Student: The target is a putative nickel-responsive regulator from Pseudomonadota: MSGNGVGDGPNNGNGARTIDSRPVSRISISLPEELLTELDQMVEDRGFQSRSQAINDMLHQFLVEHKRERGDEVMVGIITVYYDNTANGLQKQLADLQYRYIDECISSLHIHLAHNQTMEVVLVQGPARKLQAIADEMVTKRGVIAGKIQLMAAVIPPLHPFSGD

The starting antibody Fv, numbered sequentially along each chain, is: VH: EVQLVQSGAEVKKPGSSVKVSCKASGGTFSKFVISWVRQAPGQGLEWMGVIILFLGFWNYAQKFQGRVTITADESTSTAYMELSSLRSEDTAVYYCARVRYSGGGLTNFDYWGQGTLVTVSS VL: NFMLTQPHSVSESPGKTVTISCTRSSGSIDLRNVQWYQQRPGSAPTTVIYDDNKRPSGVPDRFSGSIDSSSNSASLTISGLKTEDEADYYCQSRVNVNNPFVFGGGTKLTVL

Folding the sequences together gives this model.
Amino acid sequence: MSGNGVGDGPNNGNGARTIDSRPVSRISISLPEELLTELDQMVEDRGFQSRSQAINDMLHQFLVEHKRERGDEVMVGIITVYYDNTANGLQKQLADLQYRYIDECISSLHIHLAHNQTMEVVLVQGPARKLQAIADEMVTKRGVIAGKIQLMAAVIPPLHPFSGD
Amino acid sequence: EVQLVQSGAEVKKPGSSVKVSCKASGGTFSKFVISWVRQAPGQGLEWMGVIILFLGFWNYAQKFQGRVTITADESTSTAYMELSSLRSEDTAVYYCARVRYSGGGLTNFDYWGQGTLVTVSS
Amino acid sequence: NFMLTQPHSVSESPGKTVTISCTRSSGSIDLRNVQWYQQRPGSAPTTVIYDDNKRPSGVPDRFSGSIDSSSNSASLTISGLKTEDEADYYCQSRVNVNNPFVFGGGTKLTVL
């Protein structure tokens, strides 16, 4: 899944990295003349406003793909688990697990099914490797019948700032 | 008591498809969890996929994604497994089995069909 | 993904005790309940142990199951071996959201 997740600010939060968000740094690079000619052609063909814009977009896409291959790309996901309502302590265990991973587990939805079953849908965001591990931990709780995880290369915008500011 | 009776042996050519049936009797079919497992000659058991009728849930082993389809017909109490693009290494006995469901979740395969030999040869 | 590794074969005399191991390659075996199946030649498998150590109705109490967290393994123990116990034995575990049922490679038990 190369280079597609978001067309603008990838990994919308980079906040976990604590990287200083200084707006622009200038660099100088030397390129073989043939490569520069190819770059200029792509700038024109793709409608970029400048070499800098094209290079920034290419680096962004490449770095997103690199993180995805390592499971480090921040993704949004849905973890769905099906379980028996009568399983002793299971709902509390699932809730406690979600609070343990409060940085990734955003919200949950409970759907009551026939035959004392529950479908619980958990909206998650975080590094893909960690989201997979959370899903695996949820589905292995005693009383969980089945589960799935679905990931997408997208991010949830910040929900809201604290009030008063 | 639950019984699972499968369709008979089949001989298929490479590239074709096979559809094995598994008719259940006893119990309430809509509450069944049905899994398919195969066993190549002289080899071990290999899980292929599961259907959980009362949840409308199904899942396939990654190895078979895109080639296997598991369905069920509640009106006839019959589960089906279809495997397409057959190869010689798909020669095996194919079993359907009910997965036991309890308060702790899914556990053992407690009732097995008799098995269906599918032979893929040119 | 993980694997469940069993010895390829074991043998023992009638009346003796045999233990068949089932070792999980990654992740804790304590996370999922382990099942054991017996398969005689030409027949479908049958459950002899479920939920690590429970026997279905009709399975003799000489069949027992256990978990050893330190070696990340499960064991099937058959005491008082009888010739009718000669069969292939498979462990099975439920692991993760993508592969809910994993079988071990199987162990052929020979009773001499």
């Amino acid at each position: 899944m190369s280079g597609n997740g978001v067309g603008d600010g990838p990994n919308n939060g980079n906040g976990a990295r604590t990287i200083d968000s200084r707006p622009v740094s200038r660099i100088s690079i030397s390129l073989p003349e043939e490569l520069l000619t190819e770059l200029d052609q792509m700038v024109e063909d793709r409608g970029f406003q400048s070499r800098s814009q094209a290079i920034n977009d290419m680096l962004h896409q490449f770095l997103v793909e690199h993180k995805r291959e390592r499971g480090d790309e921040v993704m949004v996901g849905i973890i769905t688990v099906y379980y028996d309502n009568t399983a002793n302590g299971l709902q509390k265990q699932l809730a406690d697990l979600q609070y343990r991973y409060i940085d990734e587990c955003i919200s949950s939805l409970h759907i009551h099914l026939a035959h004392n079953q529950t479908m619980e849908v958990v909206l998650v965001q975080g590094p893909a490797r960690k989201l997979q591990a959370i899903a695996d931990e949820m589905v292995t709780k005693r009383g969980v019948i089945a589960g799935k995880i679905q990931l997408m290369a997208a991010v949830i915008p910040p929900l809201h700032p604290f009030s008063g500011d | 008591e639950v019984q699972l009776v499968q369709s008979g042996a089949e001989v298929k050519k490479p590239g074709s498809s096979v559809k094995v049936s598994c008719k259940a009797s006893g119990g309430t079919f809509s509450k069944f969890v049905i899994s398919w497992v195969r066993q190549a000659p002289g080899q071990g058991l290999e899980w292929m996929g599961v259907i959980i009728l009362f949840l409308g849930f199904w899942n396939y082993a990654q190895k078979f994604q895109g080639r296997v389809t598991i369905t069920a017909d509640e009106s006839t109490s019959t589960a089906y497994m279809e495997l397409s693009s057959l190869r010689s290494e798909d020669t095996a006995v194919y079993y359907c089995a009910r997965v036991r469901y309890s308060g702790g979740g899914l556990t053992n395969f407690d009732y097995w069909g008799q098995g269906t030999l599918v032979t893929v040869s040119s | 993904n993980f694997m469940l590794t069993q010895p390829h074969s074991v043998s023992e005399s009638p009346g003796k005790t045999v233990t068949i191991s089932c070792t999980r390659s990654s992740g804790s075996i304590d996370l999922r309940n382990v099942q054991w199946y017996q398969q005689r030649p030409g027949s479908a498998p049958t459950t002899v142990i479920y939920d690590d150590n429970k026997r279905p109705s009709g399975v003799p109490d000489r069949f027992s199951g256990s978990i050893d967290s330190s070696s990340n393994s499960a064991s099937l123990t058959i005491s008082g071996l009888k010739t009718e116990d000669e069969a292939d034995y498979y462990c099975q575990s439920r692991v993760n959201v993508n592969n809910p049922f994993v079988f071990g490679g199987g162990t052929k038990l020979t009773v001499l």

Where do they meet?

Tutor: The heavy chain covers target strand residues Y82, D84, Q117, I145, A146 and K148. The light chain reaches the target's helix at D136, V139 and T140, and its strand at G147 to I149, with the R142 loop nearby. All structures and outcomes here are computed predictions, untested by experiment.

Student: Is heavy-chain Y101→F/light-chain R32→M likely to gain or lose affinity?

Tutor: It is predicted to lose affinity. In the starting design, heavy-chain Y101 in CDR-H3 hydrogen-bonds to target D84 and rests against I145, while light-chain R32 in CDR-L1 touches target T140. Phenylalanine lacks the bonding hydroxyl, which may matter, but the mutant has no reliable pose.

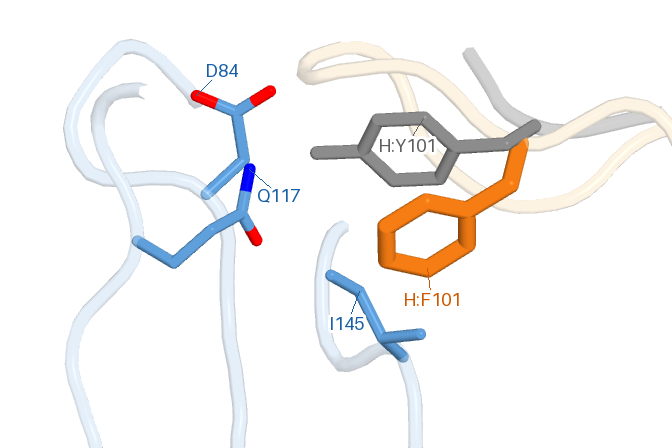
Heavy-chain Y101→F is overlaid on the starting pose near target D84, Q117 and I145, with the old side chain gray, the new orange and the target blue. These views use one predicted model apiece and draw its polar contacts as dashes; only those that persist from model to model count as bonds in the text.

Student: Does heavy-chain I52→W/L55→N with light-chain R32→Y sacrifice binding strength?

Tutor: Yes, predicted strength falls. In CDR-H2, heavy-chain I52 grazes target I145 and A146, and heavy-chain L55 lies against target Y82 and Q117. Tryptophan may crowd this patch and asparagine may cover it poorly, though the mutant's placement is uncertain and the light-chain replacement could contribute.

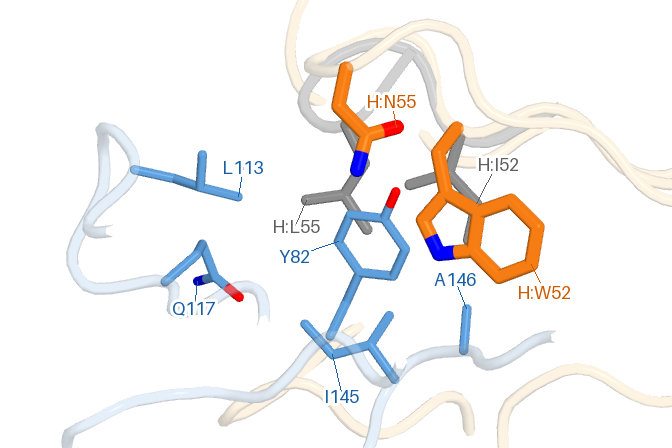
Heavy-chain I52→W/L55→N is overlaid on the starting pose near target Y82, Q117, I145 and A146.

Student: Does heavy-chain G105→Y with light-chain N96→R/V97→S make a better binder?

Tutor: No, a worse one is predicted, with no dependable pose. In CDR-L3, light-chain N96 meets target D136, and light-chain V97 nestles among target V139, G147, K148 and I149. Serine plausibly gives up that nonpolar packing, but the three effects cannot be separated.

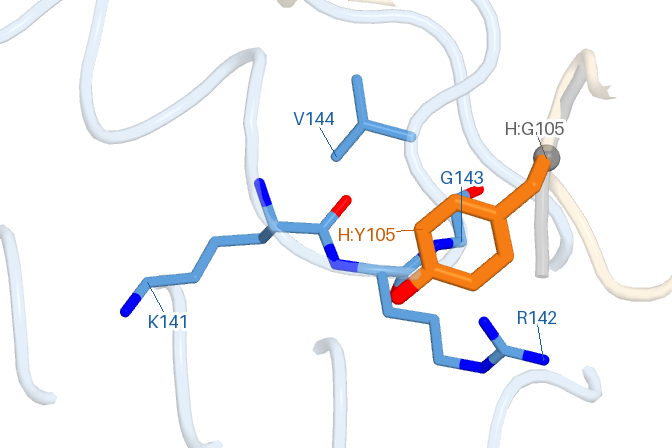
Heavy-chain G105→Y is overlaid on the starting pose beside target K141 through V144.

Student: Is heavy-chain G105→D/light-chain L31→D deleterious to binding?

Tutor: No, it is predicted to be advantageous and becomes the current lead. Light-chain D31 settles against target T140, which leucine only brushes, while heavy-chain D105 finds no steady partner. Light-chain R32 trades its T140 packing for hydrogen bonds to the target backbone at K141 and V144, and the light-chain D30 backbone bonds to target R142. These gains may outweigh a lost backbone bond between heavy-chain G104 and target G143.

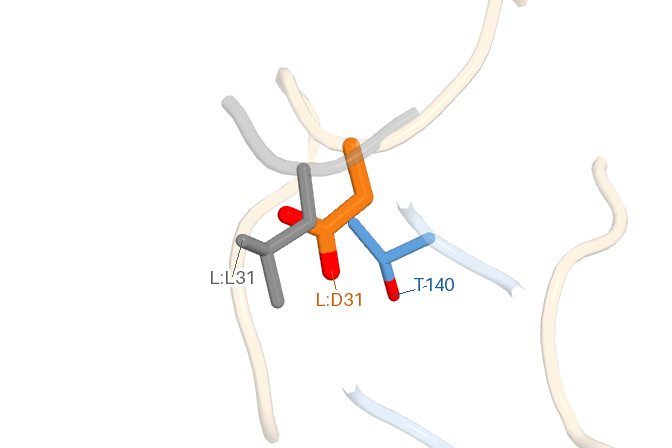
Light-chain L31→D is shown with target T140.

Student: Is heavy-chain L55→R/light-chain D31→E likely to raise or lower that lead's affinity?

Tutor: It is expected to lower it sharply. Heavy-chain L55 now sits against target Y82 and I145, a largely nonpolar surface that probably suits arginine poorly. Light-chain D31→E keeps its charge and seems milder, but there is no trustworthy pose to check.

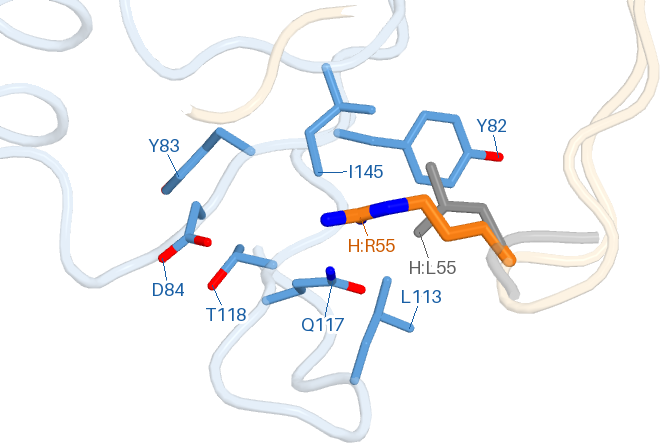
Heavy-chain L55→R is overlaid on the lead's pose near target Y82, Q117 and I145.

Student: Does light-chain D31→Y/R32→E cost binding strength?

Tutor: Yes, the computed cost is large. In the current lead, light-chain D31 touches target T140, and light-chain R32 hydrogen-bonds to the target backbone at V139, T140, K141 and V144. Glutamate cannot donate to backbone carbonyls as arginine does. That is a plausible cause, although the pose is unresolved and tyrosine may also hurt.

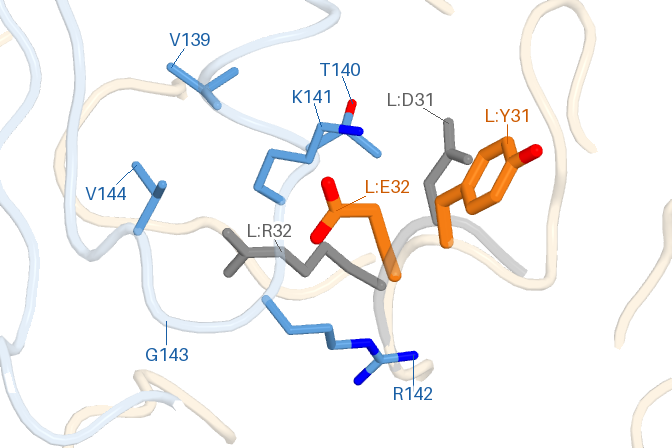
Light-chain D31→Y/R32→E is overlaid on the lead's pose beside target V139 through V144.

Student: Does heavy-chain L55→I with light-chain D31→I/V95→G improve the binder?

Tutor: Yes, it is predicted to, and all three replacements join the current lead. Heavy-chain I55 keeps target Y82 but leaves I145. Light-chain I31 stays on target T140 and adds a backbone bond to R142, while light-chain G95 largely withdraws from T140. Light-chain R32 and N96 gain packing with target R142 and D136 respectively, and heavy-chain N59 loses target K148. Glycine may give the light-chain loops room to settle.

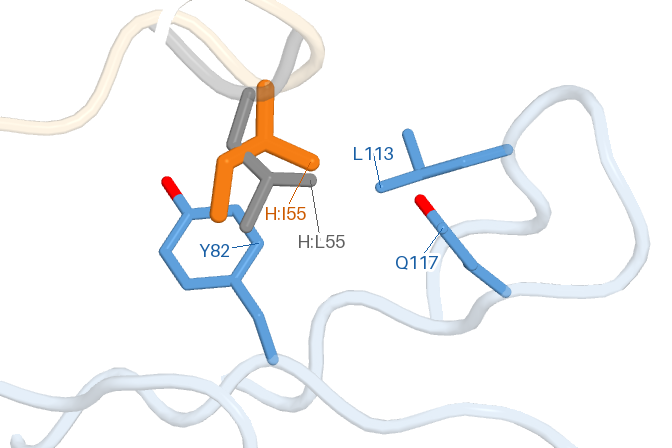
Heavy-chain L55→I is shown near target Y82, L113 and Q117, with the old binder overlaid on the new pose.

Student: Is light-chain I31→E/N96→Y harmful to binding?

Tutor: No, modelled binding improves, making this the current lead. Light-chain E31 keeps the contacts of isoleucine. Light-chain Y96 gives up asparagine's hydrogen bond to target D136 but lies across both D136 and T140, so broader coverage of the helix may explain the gain. Light-chain V97 also picks up target G147, while light-chain R32 loses its bond to target T140.

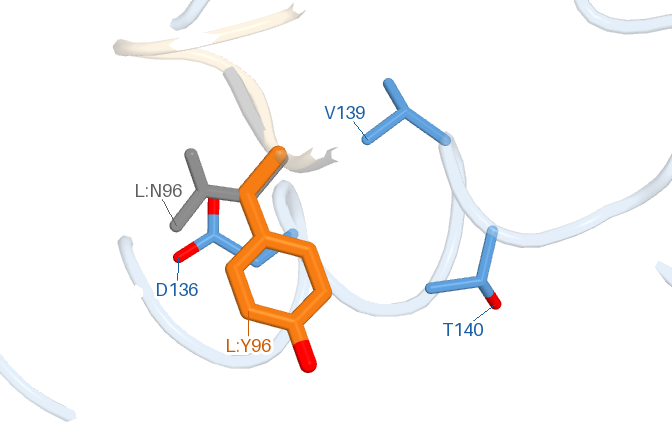
Light-chain N96→Y is shown with target D136, V139 and T140.

Student: Should heavy-chain F57→E/G104→R with light-chain R94→E gain or lose affinity?

Tutor: A large loss is predicted, and the mutant cannot be placed reliably. Heavy-chain F57 spans target Y82, A146, G147 and K148, and light-chain R94 bonds to the backbone of target I145. Glutamates probably fill neither role. Heavy-chain G104 skims target D84, G143 and I145, where arginine may not fit.

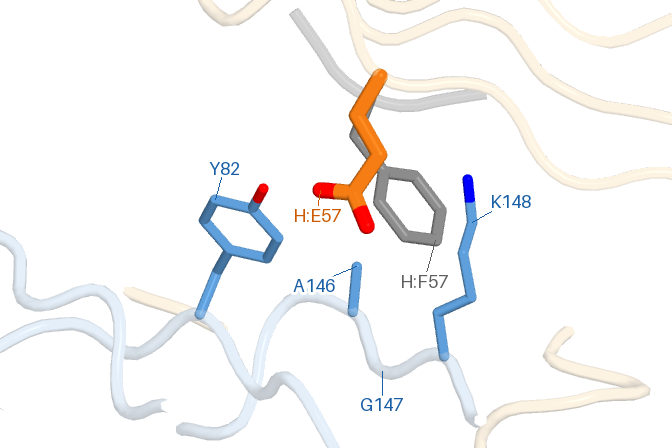
Heavy-chain F57→E is overlaid on the lead's pose near target Y82 and A146 through K148.

Student: Does heavy-chain L106→D/light-chain N33→I sacrifice strength?

Tutor: Yes, predicted strength drops steeply. Heavy-chain L106's packing against target I145 disappears, as does light-chain N33's hydrogen bond to target R142. Heavy-chain Y101 also loses its bonds to target D84 and Q117, and CDR-H2 contacts shift. Both replacements appear mismatched: a charge at a hydrophobic contact, and a hydrocarbon at a polar one.

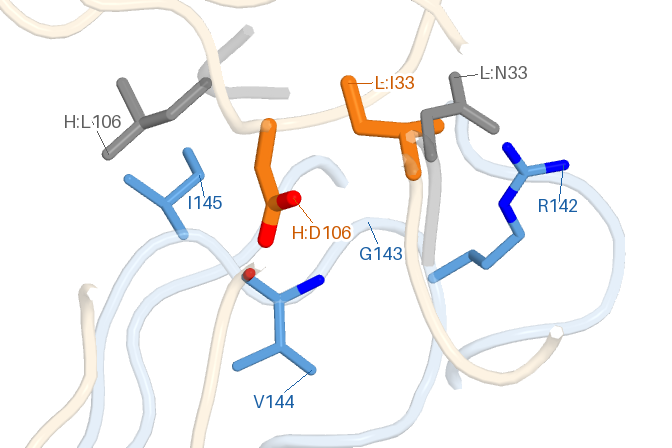
Heavy-chain L106→D/light-chain N33→I is shown with target R142 through I145.

Student: Does heavy-chain F57→H/L106→F with light-chain V97→N give a better binder?

Tutor: No, a far worse one is expected. Light-chain V97 fits among target A135, V139, G147 and K148, where asparagine may be too polar. Histidine could weaken heavy-chain F57's strand packing, and phenylalanine could crowd target I145. Without a credible pose, these remain inferences.

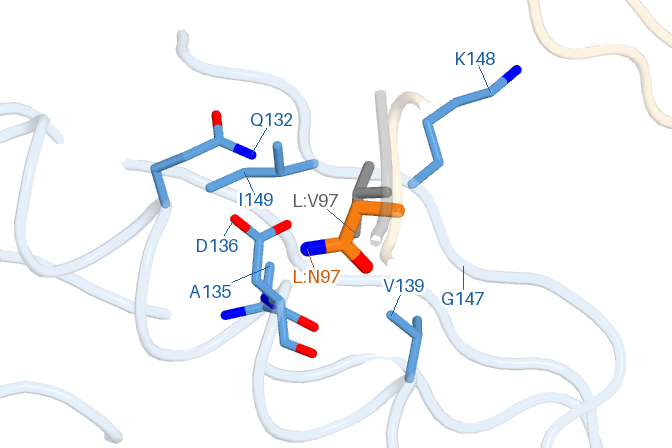
Light-chain V97→N is overlaid on the lead's pose near target A135, V139, G147 and K148.

Student: Is heavy-chain W58→T with light-chain D30→E/E31→L deleterious?

Tutor: No, it is predicted to be about neutral, and the current lead stays. Heavy-chain T58 and light-chain E30 keep their bonds to target K148 and R142 respectively, presumably because these use the binder's backbone. Light-chain L31 still touches target T140 but loses the R142 bond, while heavy-chain F54 gains contact with target I145.

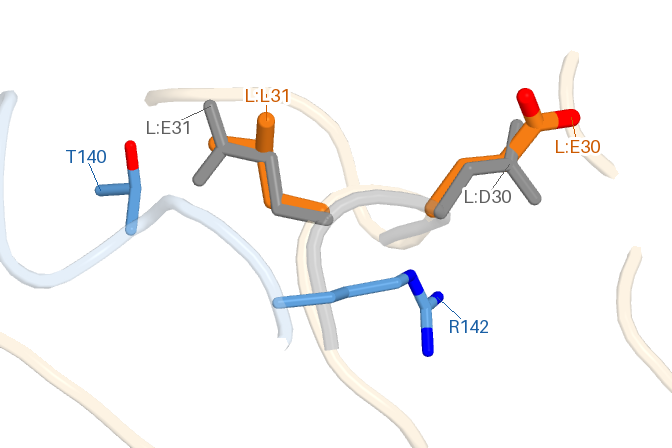
Light-chain D30→E/E31→L is shown with target T140 and R142.

Student: Is affinity likely to rise or fall with light-chain E31→Y/Y96→W?

Tutor: It is predicted to fall greatly. Light-chain Y31 only grazes target T140 and R142, and light-chain W96 keeps target D136 but loses T140. Heavy-chain D105 loses a bond to target G143, though light-chain R32 regains one to T140. The larger rings may fit poorly together against the helix.

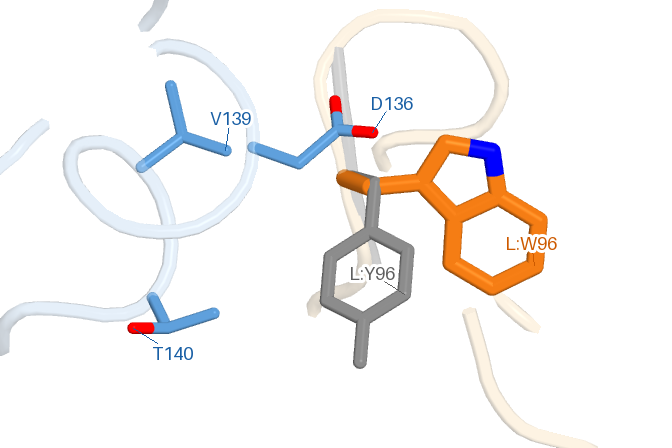
Light-chain Y96→W is shown with target D136, V139 and T140.

Student: Does heavy-chain Y101→W/L106→Y give up binding strength?

Tutor: Yes, modelled binding weakens. Both new rings contact target I145, but tryptophan loses tyrosine's hydrogen bonds to target D84 and Q117. Bonds to the target loop also rearrange: heavy-chain G103 and G104 gain them, while heavy-chain D105 and light-chain D30 and E31 lose theirs. The extra bulk apparently does not compensate.

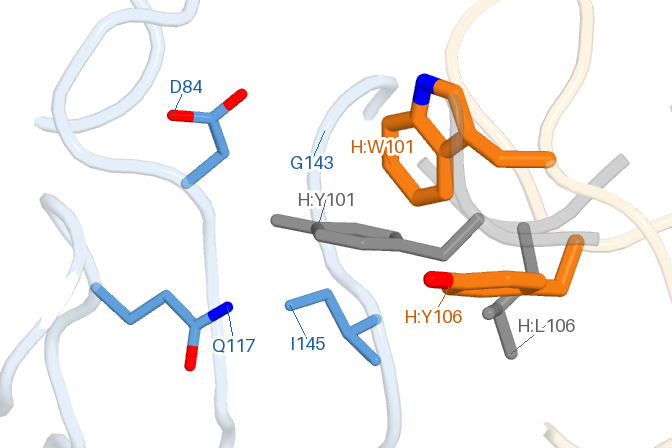
Heavy-chain Y101→W/L106→Y is shown with target D84, Q117, G143 and I145.

Student: Which design is best overall?

Tutor: The one carrying heavy-chain L55→I/G105→D and light-chain L31→E/V95→G/N96→Y, with a confidently modelled interface and far better predicted binding than the start: VH: EVQLVQSGAEVKKPGSSVKVSCKASGGTFSKFVISWVRQAPGQGLEWMGVIILFIGFWNYAQKFQGRVTITADESTSTAYMELSSLRSEDTAVYYCARVRYSGGDLTNFDYWGQGTLVTVSS VL: NFMLTQPHSVSESPGKTVTISCTRSSGSIDERNVQWYQQRPGSAPTTVIYDDNKRPSGVPDRFSGSIDSSSNSASLTISGLKTEDEADYYCQSRGYVNNPFVFGGGTKLTVL

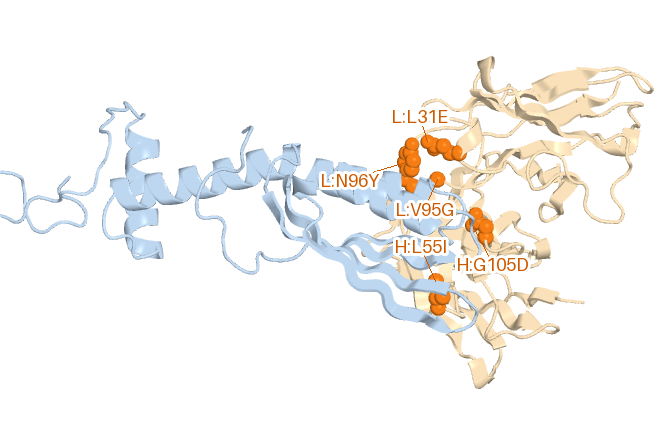
The final complex shows the target in pale blue, the binder in pale orange and side chains differing from the start as orange spheres.

Student: What does this target want from a binder?

Tutor: The predictions favor hydrophobic packing bordered by hydrogen bonds, although no replacement is tested alone. The packing comes from aliphatic heavy-chain residues 55 and 106 on target Y82 and I145, heavy-chain F57 across the strands, light-chain V97 between helix and strand, and light-chain Y96 on the helix.

For hydrogen bonds, they favor heavy-chain Y101 toward target D84 and Q117, light-chain R32 and R94 toward the target backbone, light-chain N33 toward target R142, and heavy-chain D105 toward target G143.

Heavy-chain 58 and light-chain 30 and 31 appear more tolerant. The predictions argue against charged or polar residues at the hydrophobic contacts, removing those heavy-chain Y101 and light-chain arginine donors, and pairing tyrosine at light-chain 31 with tryptophan at light-chain 96.